How a nanobody meets an acidic helical face on an SMI1-KNR4 cell-wall protein

A glutamate midway along a target helix is the most distinctive residue of this site: three consecutive residues of one nanobody loop bond to it. The target is an SMI1-KNR4 cell-wall protein from Eubacteriales, and the binder is a nanobody. Every structure here is a model, and every verdict on binding comes from a computed interface score, not an experiment.

Target sequence: MNKEIMKLTQTMKYNSFSSEETIKSVELEIDMIFPTQYREFMLETNGAEGNIGQNSYLAIWSIEEIVSLNIDGKVEEFTPELVQFASDGGGMAYAFDKRDKEISIVAIPDDSIHIEDAEFLGKTFQEFLQYLYDTE
Starting nanobody sequence: QVQLQESGGGLVQAGGSLRLSCAASGSISRIVLMGWYRQAPGKQREFVAISLIKTISYAGSVKGRFTISRDNAKNTVYLQMNSLEPEDTAVYYCNVVDGGTGYWGQGTQVTVSA

A model of the two together, with the target as the first chain:
């Protein structure tokens, strides 16, 4: 992972590492290529959980959990434009948004069934982390 | 909670075959991922094979020799291992994701003698 992502996540607890093969299998299952910065982070950490910045909590799910958690959340049924990969532990999900050519990151309430409830947070994984880190 | 029971390991000569089984039991909601990992002494645990809903994937070192399969009615995953080589010697671990939670078996030893 790059040094800025390492700094933004230094207060979080990393999981164990993952593998290229596991990540590729999940990408095929969800029919989406993960953004490069997120893929690199997941290879080293396989997710993380904890405080980010002064006022945010972030739980980035392990790669093995993504498909199951998107099924449980009925994401394909209600917001097929999204793939959820994280939460704030308090009712917000974070998701990759596949509507545009480049994958972006949004927040959506975990009980929402409407894509209109999604709020743009960043164009990259680093921008997403910076947004949460800077939240007052 | 989900409990995993692995079986089918043992000692085999190079070129031989073994079939591993892993049965999930307990409070099962929805098993999405079943897979196999292995760990040789002094090495990190490594991916062997994974079965999701639509996809099956193998590590390059076992592709063509190993076959993963599932019996969803029995909540059981299998690993058919053919043309075994001494470098396949490891403890093999079952991995299951149920309801967003990952579970690991205790492991079963596979030893391949020259």
């Amino acid at each position: 992972m790059n040094k800025e992502i390492m700094k933004l996540t230094q207060t979080m607890k990393y999981n164990s590492f993952s593998s290229e093969e596991t990540i590729k299998s999940v990408e095929l299952e969800i029919d989406m290529i993960f953004p490069t910065q997120y893929r690199e982070f997941m290879l080293e950490t396989n997710g993380a959980e904890g405080n980010i910045g002064q006022n945010s909590y972030l739980a980035i799910w392990s790669i093995e959990e993504i498909v199951s958690l998107n099924i449980d959340g009925k994401v394909e049924e209600f917001t097929p434009e999204l793939v959820q990969f994280a939460s704030d532990g308090g009712g917000m999900a974070y998701a990759f948004d596949k509507r545009d050519k480049e994958i972006s990151i949004v927040a959506i309430p975990d009980d929402s069934i409407h894509i209109e409830d999604a709020e743009f947070l960043g164009k990259t994984f680093q921008e997403f982390l910076q947004y949460l880190y800077d939240t007052e | 909670q989900v409990q995993l029971q692995e079986s089918g390991g043992g000692l085999v000569q190079a070129g031989g075959s073994l079939r591993l089984s892993c049965a999930a039991s307990g409070s099962i909601s929805r098993i999405v991922l079943m897979g196999w990992y292995r760990q040789a002494p002094g090495k990190q645990r490594e991916f062997v094979a994974i079965s999701l809903i639509k996809t099956i994937s193998y590590a390059g070192s076992v592709k063509g020799r190993f076959t993963i399969s599932r019996d969803n009615a029995k909540n059981t995953v299998y690993l058919q291992m053919n043309s075994l080589e001494p470098e396949d010697t490891a403890v093999y671990y079952c991995n299951v994701v149920d309801g967003g939670t990952g579970y690991w078996g205790q492991g079963t030893q596979v030893t391949v003698s020259a």

Residues are numbered sequentially along each chain. The glutamate is target Glu29. In the starting model, the backbones of binder Ile53, Lys54 and Thr55 in CDR2 hydrogen-bond to it, while binder Leu52 packs beside it against target Val26 and Val67. CDR1 lies over target Val67, Ser68 and Ile71, and CDR3 meets target Glu64 and Ser68. Each round below applies two substitutions to the best design so far.

1. Round one combines p.Arg30Gln and p.Leu33Arg, both in CDR1. The pair is far inferior by the score, so the starting design remains the best design so far. Arg30 had packed against target Ile71 and Leu33 against target Glu64; the model places neither replacement reliably. Leu33's greasy contact probably matters more than the charge an arginine could offer Glu64.

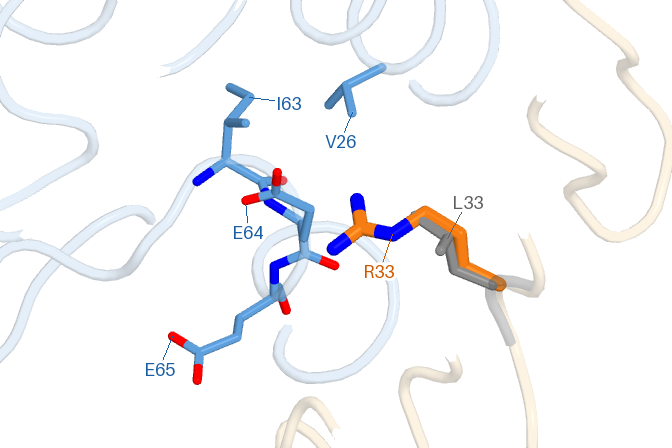
p.Leu33Arg laid onto the earlier design's pose, with the old side chain gray, the new one orange and target Val26, Ile63, Glu64 and Glu65 blue. Each close-up shows one of several predicted models, with close polar atoms joined by dashes; the text goes by what most predictions agree on, which may be fewer bonds.

2. Round two brings p.Thr55Arg in CDR2 and p.Gly100His in CDR3. Predicted affinity falls steeply, and the starting design is kept. Thr55 had hydrogen-bonded to target Glu29 through both backbone and side chain while resting on target Leu28, and Gly100 had offered its backbone to target Ser68. No trustworthy placement emerges for either new residue. Both substitutions put bulk where a small residue sat, which may be the problem.

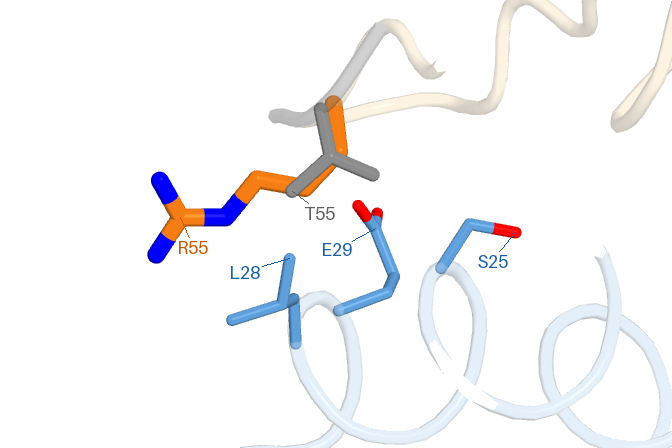
p.Thr55Arg beside target Ser25, Leu28 and Glu29.

3. Round three joins p.Arg30Glu in CDR1 to p.Ile53Val in CDR2. It is predicted to weaken binding greatly, leaving the starting design in place. Arg30's packing on target Ile71 and Ile53's backbone hydrogen bond to target Glu29 can no longer be read from the model. Swapping a positive charge for a negative one on a target surface rich in acids is a likely cost, though the pair does not isolate it.

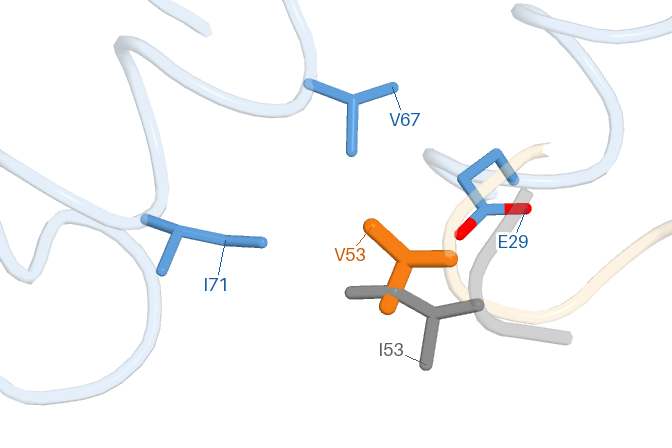
p.Ile53Val beside target Glu29, Val67 and Ile71.

4. Round four tries p.Arg30His in CDR1 with p.Ser57Ile in CDR2. By the score the result is far inferior, and the starting design stands. Arg30 had leaned on target Ile71, and Ser57 had hydrogen-bonded to target Ser25; where the new side chains go is uncertain. Isoleucine is larger than serine and has no hydrogen-bonding group in its side chain, so that contact is probably lost.

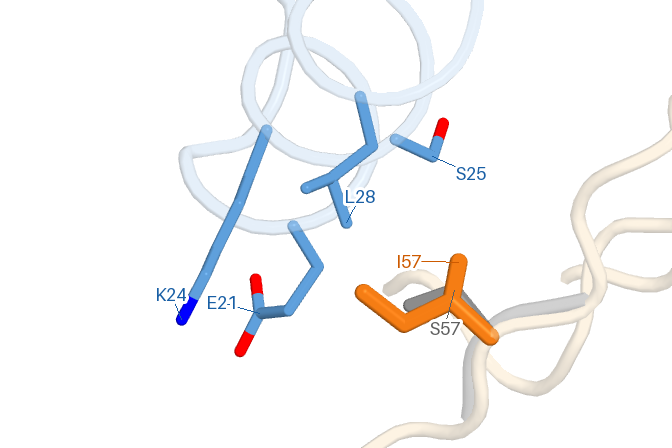
p.Ser57Ile beside target Glu21, Lys24, Ser25 and Leu28.

5. Round five changes two neighbours in CDR3, p.Gly99Ala and p.Gly100Asn. The pair is inferior by the score, by a clear but smaller margin than before, and is not carried forward. Gly99 had only grazed target Ser68 and Asp72, whereas Gly100 had made a backbone hydrogen bond to Ser68. The new loop is not modelled with confidence. A side chain at position 100 may disturb that backbone contact, but the two substitutions cannot be separated.

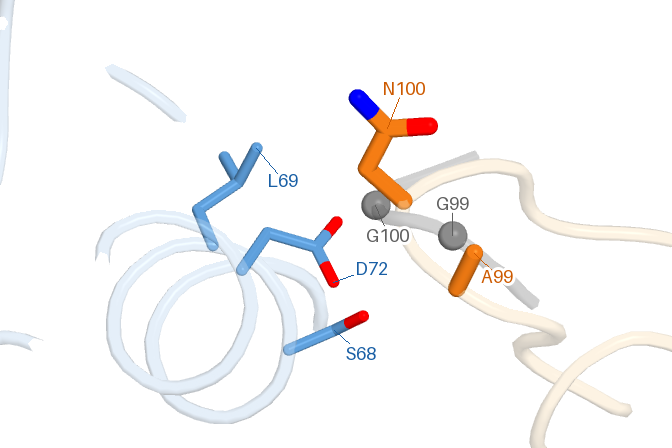
p.Gly99Ala and p.Gly100Asn beside target Ser68, Leu69 and Asp72.

6. Round six pairs p.Val32Ala with p.Leu33Gln, both in CDR1. Binding is predicted to weaken greatly, so the starting design is retained. Val32 had packed against target Val67, Ser68 and Ile71, and Leu33 against target Glu64; the replacements' contacts are unresolved. Alanine is smaller and glutamine more polar, so the likely loss is greasy surface.

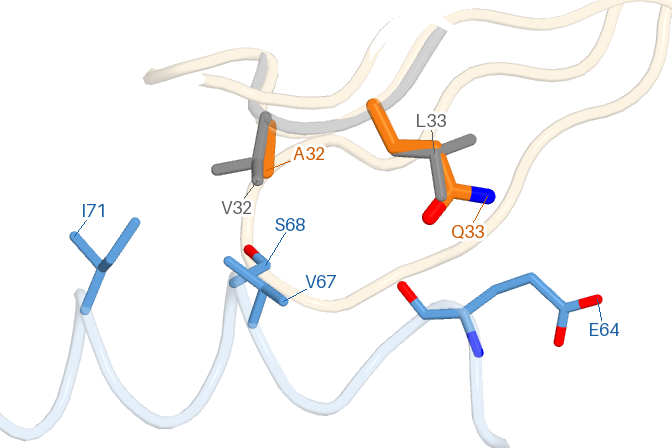
p.Val32Ala and p.Leu33Gln laid onto the earlier design's pose, beside target Glu64, Val67, Ser68 and Ile71.

7. Round seven sets p.Leu52His in CDR2 alongside p.Val97Ala in CDR3. Predicted affinity drops by a large margin, and the starting design continues. Leu52 had reached target Ser25, Val26, Glu29 and Val67, and Val97 had packed against target Glu64. Neither new side chain is placed dependably. Again the pair gives up greasy surface, a plausible reason for the fall.

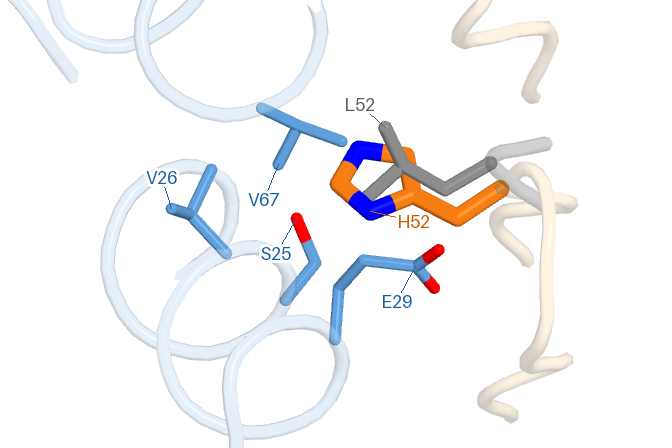
p.Leu52His beside target Ser25, Val26, Glu29 and Val67.

8. Round eight couples p.Ile50Leu in CDR2 with p.Gly99Arg in CDR3. The pair is superior by the score and becomes the best design so far. Ile50 had merely skimmed target Thr22 and Ser25, and Leu50 now packs against both. Gly99 had brushed target Ser68 and Asp72, and Arg99 now makes a backbone hydrogen bond to Ser68. Fuller contact at both places probably helps, though the shares are unknown.

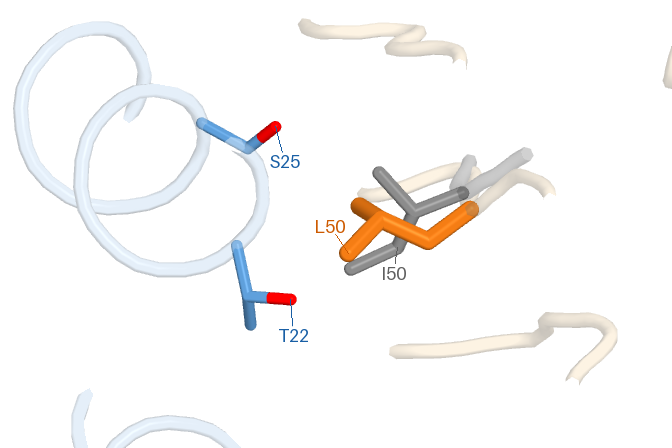
p.Ile50Leu beside target Thr22 and Ser25.

9. Round nine takes p.Leu52Val in CDR2 and p.Arg99Gly in CDR3. It is predicted to weaken binding, plainly rather than drastically, so Leu52 and Arg99 stay. Val52 keeps target Glu29 and Val67 but gives up Ser25 and Val26, and Thr55 also leaves Ser25. Gly99 loses the backbone hydrogen bond to target Ser68, while Val97 gains packing on target Glu65. The lost contacts outnumber the gained ones, which fits the result without assigning blame.

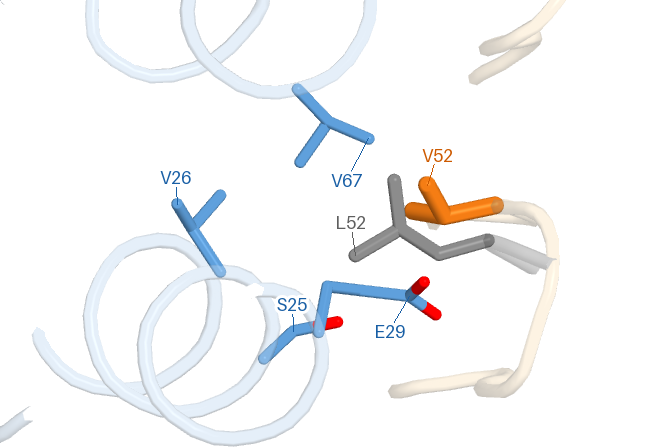
p.Leu52Val beside target Ser25, Val26, Glu29 and Val67.

10. Round ten applies p.Leu52Met in CDR2 and p.Asp98Thr in CDR3. The score rates this far inferior, and the round-eight design remains the best design so far. Leu52 had packed across target Ser25, Val26, Glu29 and Val67; Asp98 had lightly met target Ser68. The model gives no dependable contacts for the replacements. Methionine is greasy too, so loss of greasiness does not explain the drop.

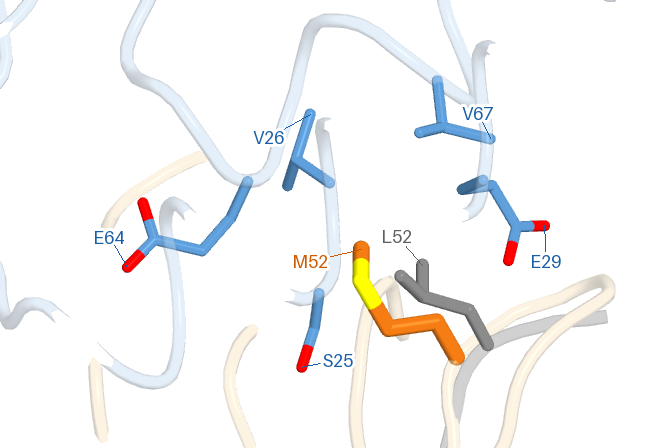
p.Leu52Met beside target Ser25, Val26, Glu29, Glu64 and Val67.

11. Round eleven introduces p.Asn95Leu and p.Gly102Ser, both in CDR3. Predicted affinity rises by a large margin, and the pair is carried forward. Asn95 had little contact with target Glu64, while Leu95 packs against it. Gly102 had no steady contact, while Ser102 hydrogen-bonds to target Glu65. Val97 now also packs against Glu65, and Arg99 against target Asp72. Serine adds a hydroxyl where glycine had no side chain, a likely part of the gain.

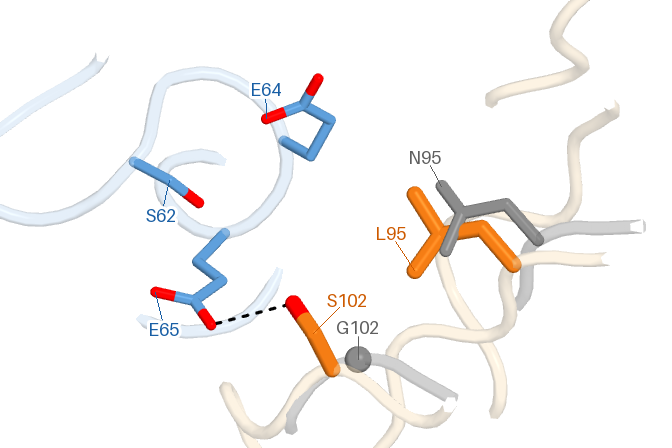
p.Asn95Leu and p.Gly102Ser beside target Ser62, Glu64 and Glu65.

12. Round twelve matches p.Thr55Leu in CDR2 with p.Val97Gln in CDR3. The outcome is far inferior by the score, so Thr55 and Val97 are kept. Leu55 retains the backbone hydrogen bond to target Glu29 but loses the side-chain one. Gln97 gains hydrogen bonds to target Ser68 and the backbone of Glu64. Meanwhile Leu50 leaves target Thr22, and Leu52 leaves Val26 and Val67. The new polar contacts apparently do not repay that lost packing.

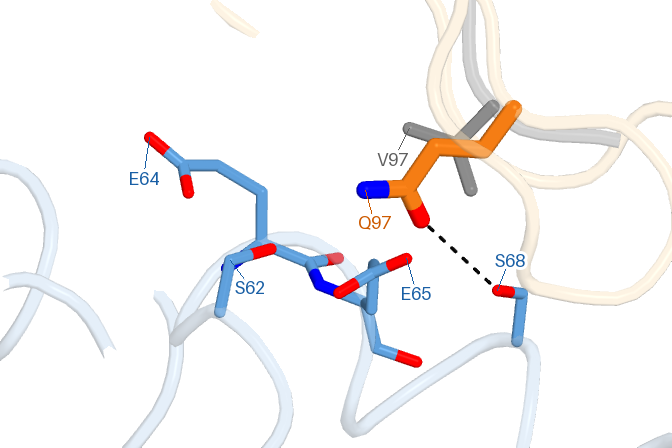
p.Val97Gln beside target Ser62, Glu64, Glu65 and Ser68.

13. Round thirteen combines p.Tyr58Phe in CDR2 with p.Gly100Tyr in CDR3. Binding is predicted to weaken greatly, and the round-eleven design stays. Residue 58 touches target Glu21 only lightly before and after. Gly100's backbone hydrogen bond to target Ser68 disappears, and Tyr100 makes only slight contact with target Glu65 and Asp72. Arg99 gains a salt bridge to Asp72, yet the total falls. The bulk of tyrosine at position 100 is the likelier cause, though unproven.

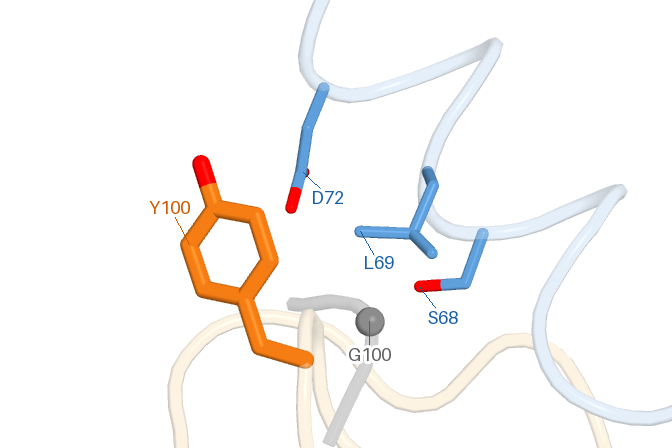
p.Gly100Tyr beside target Ser68, Leu69 and Asp72.

14. Round fourteen uses p.Lys54Thr in CDR2 and p.Ser102Arg in CDR3. Predicted affinity falls far, and neither substitution is kept. Thr54 holds the backbone hydrogen bond to target Glu29 and adds a side-chain one, but Lys54's packing and its side-chain bond to the Glu29 backbone go. Arg102 forms salt bridges with target Glu64 and Glu65. However, Val97 loses Glu65, and Arg99 loses Ser68 and Asp72. The added charge probably does not make up for these losses.

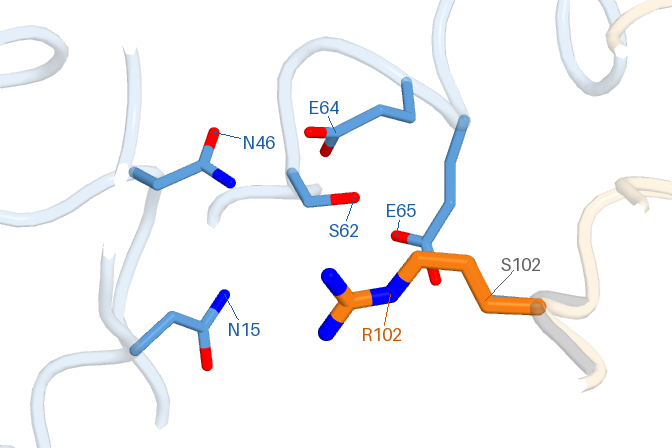
p.Ser102Arg beside target Asn15, Asn46, Ser62, Glu64 and Glu65.

15. Round fifteen places p.Val32Tyr in CDR1 with p.Ile53Asn in CDR2. It is far inferior by the score, and the round-eleven design is retained. Tyr32 keeps target Ser68 and Ile71 but loses Val67. Asn53 exchanges a backbone hydrogen bond to target Glu29 for a side-chain one. Thr55 also leaves target Leu28, and Arg99 loses its bond to Ser68. A larger aromatic at 32 and a polar group at 53 seem to suit this greasy patch poorly.

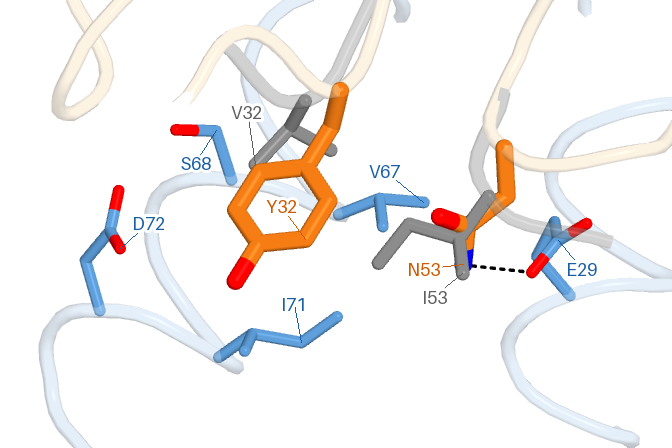
p.Val32Tyr and p.Ile53Asn beside target Glu29, Val67, Ser68, Ile71 and Asp72.

16. Round sixteen pairs p.Lys54Thr in CDR2 with p.Arg99Gly in CDR3. The prediction is much weaker binding, so Lys54 and Arg99 remain. Thr54 still hydrogen-bonds to target Glu29 through backbone and side chain, but lacks lysine's packing. Gly99 loses the bond to target Ser68 and the packing on Asp72. Removing two positive charges from an interface with so many target acids is a reasonable explanation.

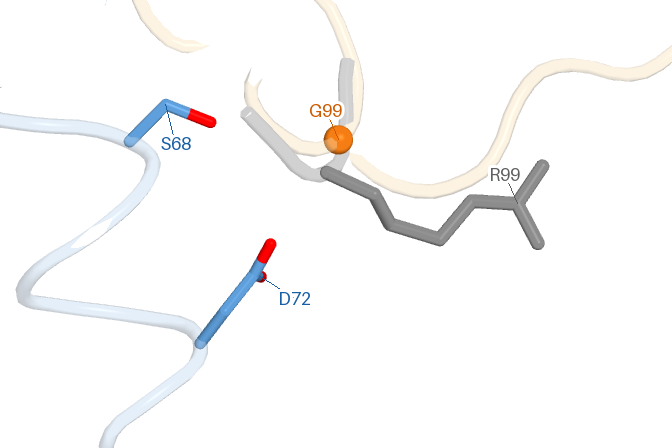
p.Arg99Gly beside target Ser68 and Asp72.

17. Round seventeen alters two CDR2 positions, p.Leu50Ile and p.Leu52Val. The pair is superior by the score and becomes the best design so far. Ile50 still packs against target Thr22. Val52 holds target Glu29 and Val67 while releasing Ser25 and Val26, and Thr55 gains packing on Glu29. Contact at position 52 shrinks, so the contacts alone do not account for the gain; two slimmer side chains may simply fit better together.

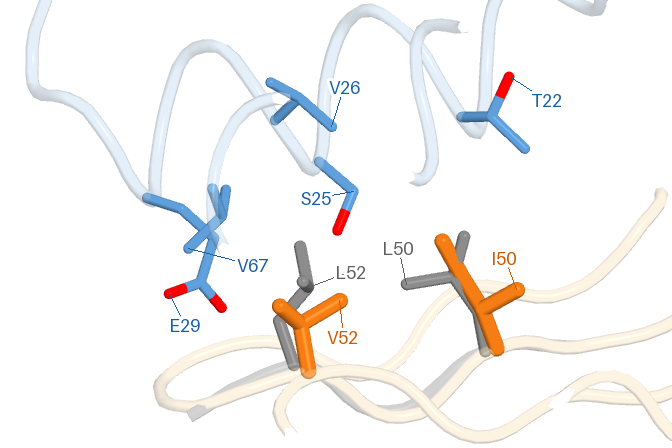
p.Leu50Ile and p.Leu52Val beside target Thr22, Ser25, Val26, Glu29 and Val67.

18. Round eighteen tests p.Ser57Asn in CDR2 and p.Asp98Arg in CDR3. It is far inferior by the score, and the round-seventeen design is kept. Ser57 had lightly met target Glu21 and Ser25, and Asp98 target Ser68; the new contacts cannot be read with confidence. Charge alone would favour an arginine near these acids, so the contacts leave the result unexplained.

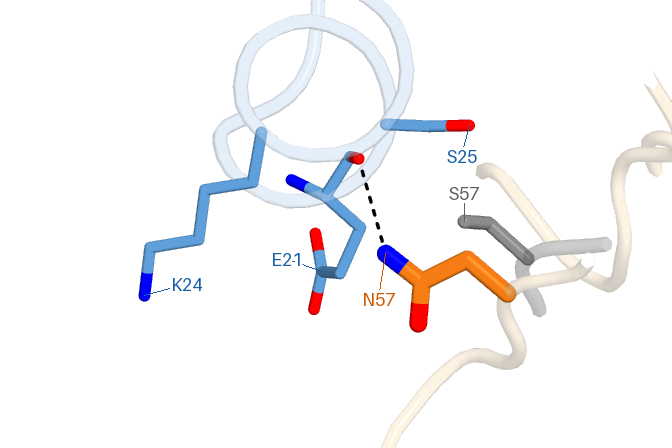
p.Ser57Asn beside target Glu21, Lys24 and Ser25.

The overall best is the round-seventeen design, far superior to the start by the score. It differs by p.Leu52Val, p.Asn95Leu, p.Gly99Arg and p.Gly102Ser; position 50 is back to its original isoleucine.

Final nanobody sequence: QVQLQESGGGLVQAGGSLRLSCAASGSISRIVLMGWYRQAPGKQREFVAISVIKTISYAGSVKGRFTISRDNAKNTVYLQMNSLEPEDTAVYYCLVVDRGTSYWGQGTQVTVSA

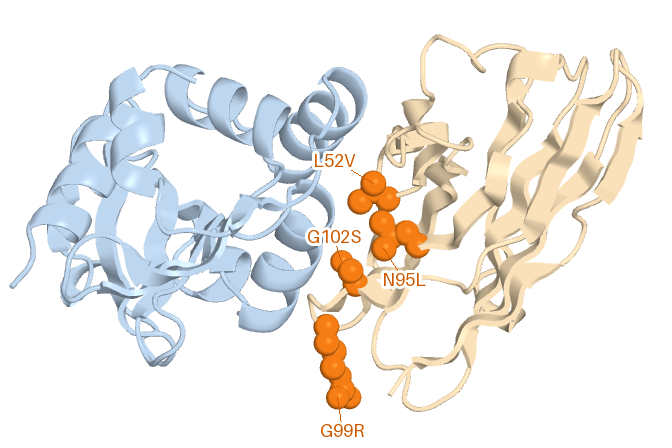
The whole final complex, target pale blue and binder pale orange, with the side chains that differ from the start as orange spheres.

What this target wants, as far as the predictions go, is a greasy core framed by precise polar contacts to its acids. In CDR1, they favor Val32 and Leu33 against target Val67, Ile71 and Glu64, with Arg30 alongside; smaller, more polar or oversized replacements all fall, though always in pairs. In CDR2, a compact greasy residue suits positions 50 and 52. Valine at 52 loses beside p.Arg99Gly but wins beside Ile50, so its partners matter; histidine and methionine there appear only in losing pairs. Ile53, Lys54 and Thr55 are best left to hold target Glu29, and Ser57 is best kept small.

In CDR3, the predictions favor leucine at 95 and valine at 97 against target Glu64 and Glu65, and a small hydroxyl at 102 for Glu65. Gly100 should stay bare: histidine, asparagine and tyrosine all accompany losses. Arg99 arrives in a winning pair and its removal features in two losing ones, yet the final model shows no steady target contact for it, so its role remains uncertain. Above all, avoid judging a substitution by one attractive new bond. Added salt bridges and hydrogen bonds repeatedly coincide with weaker predicted binding when neighbouring contacts are lost.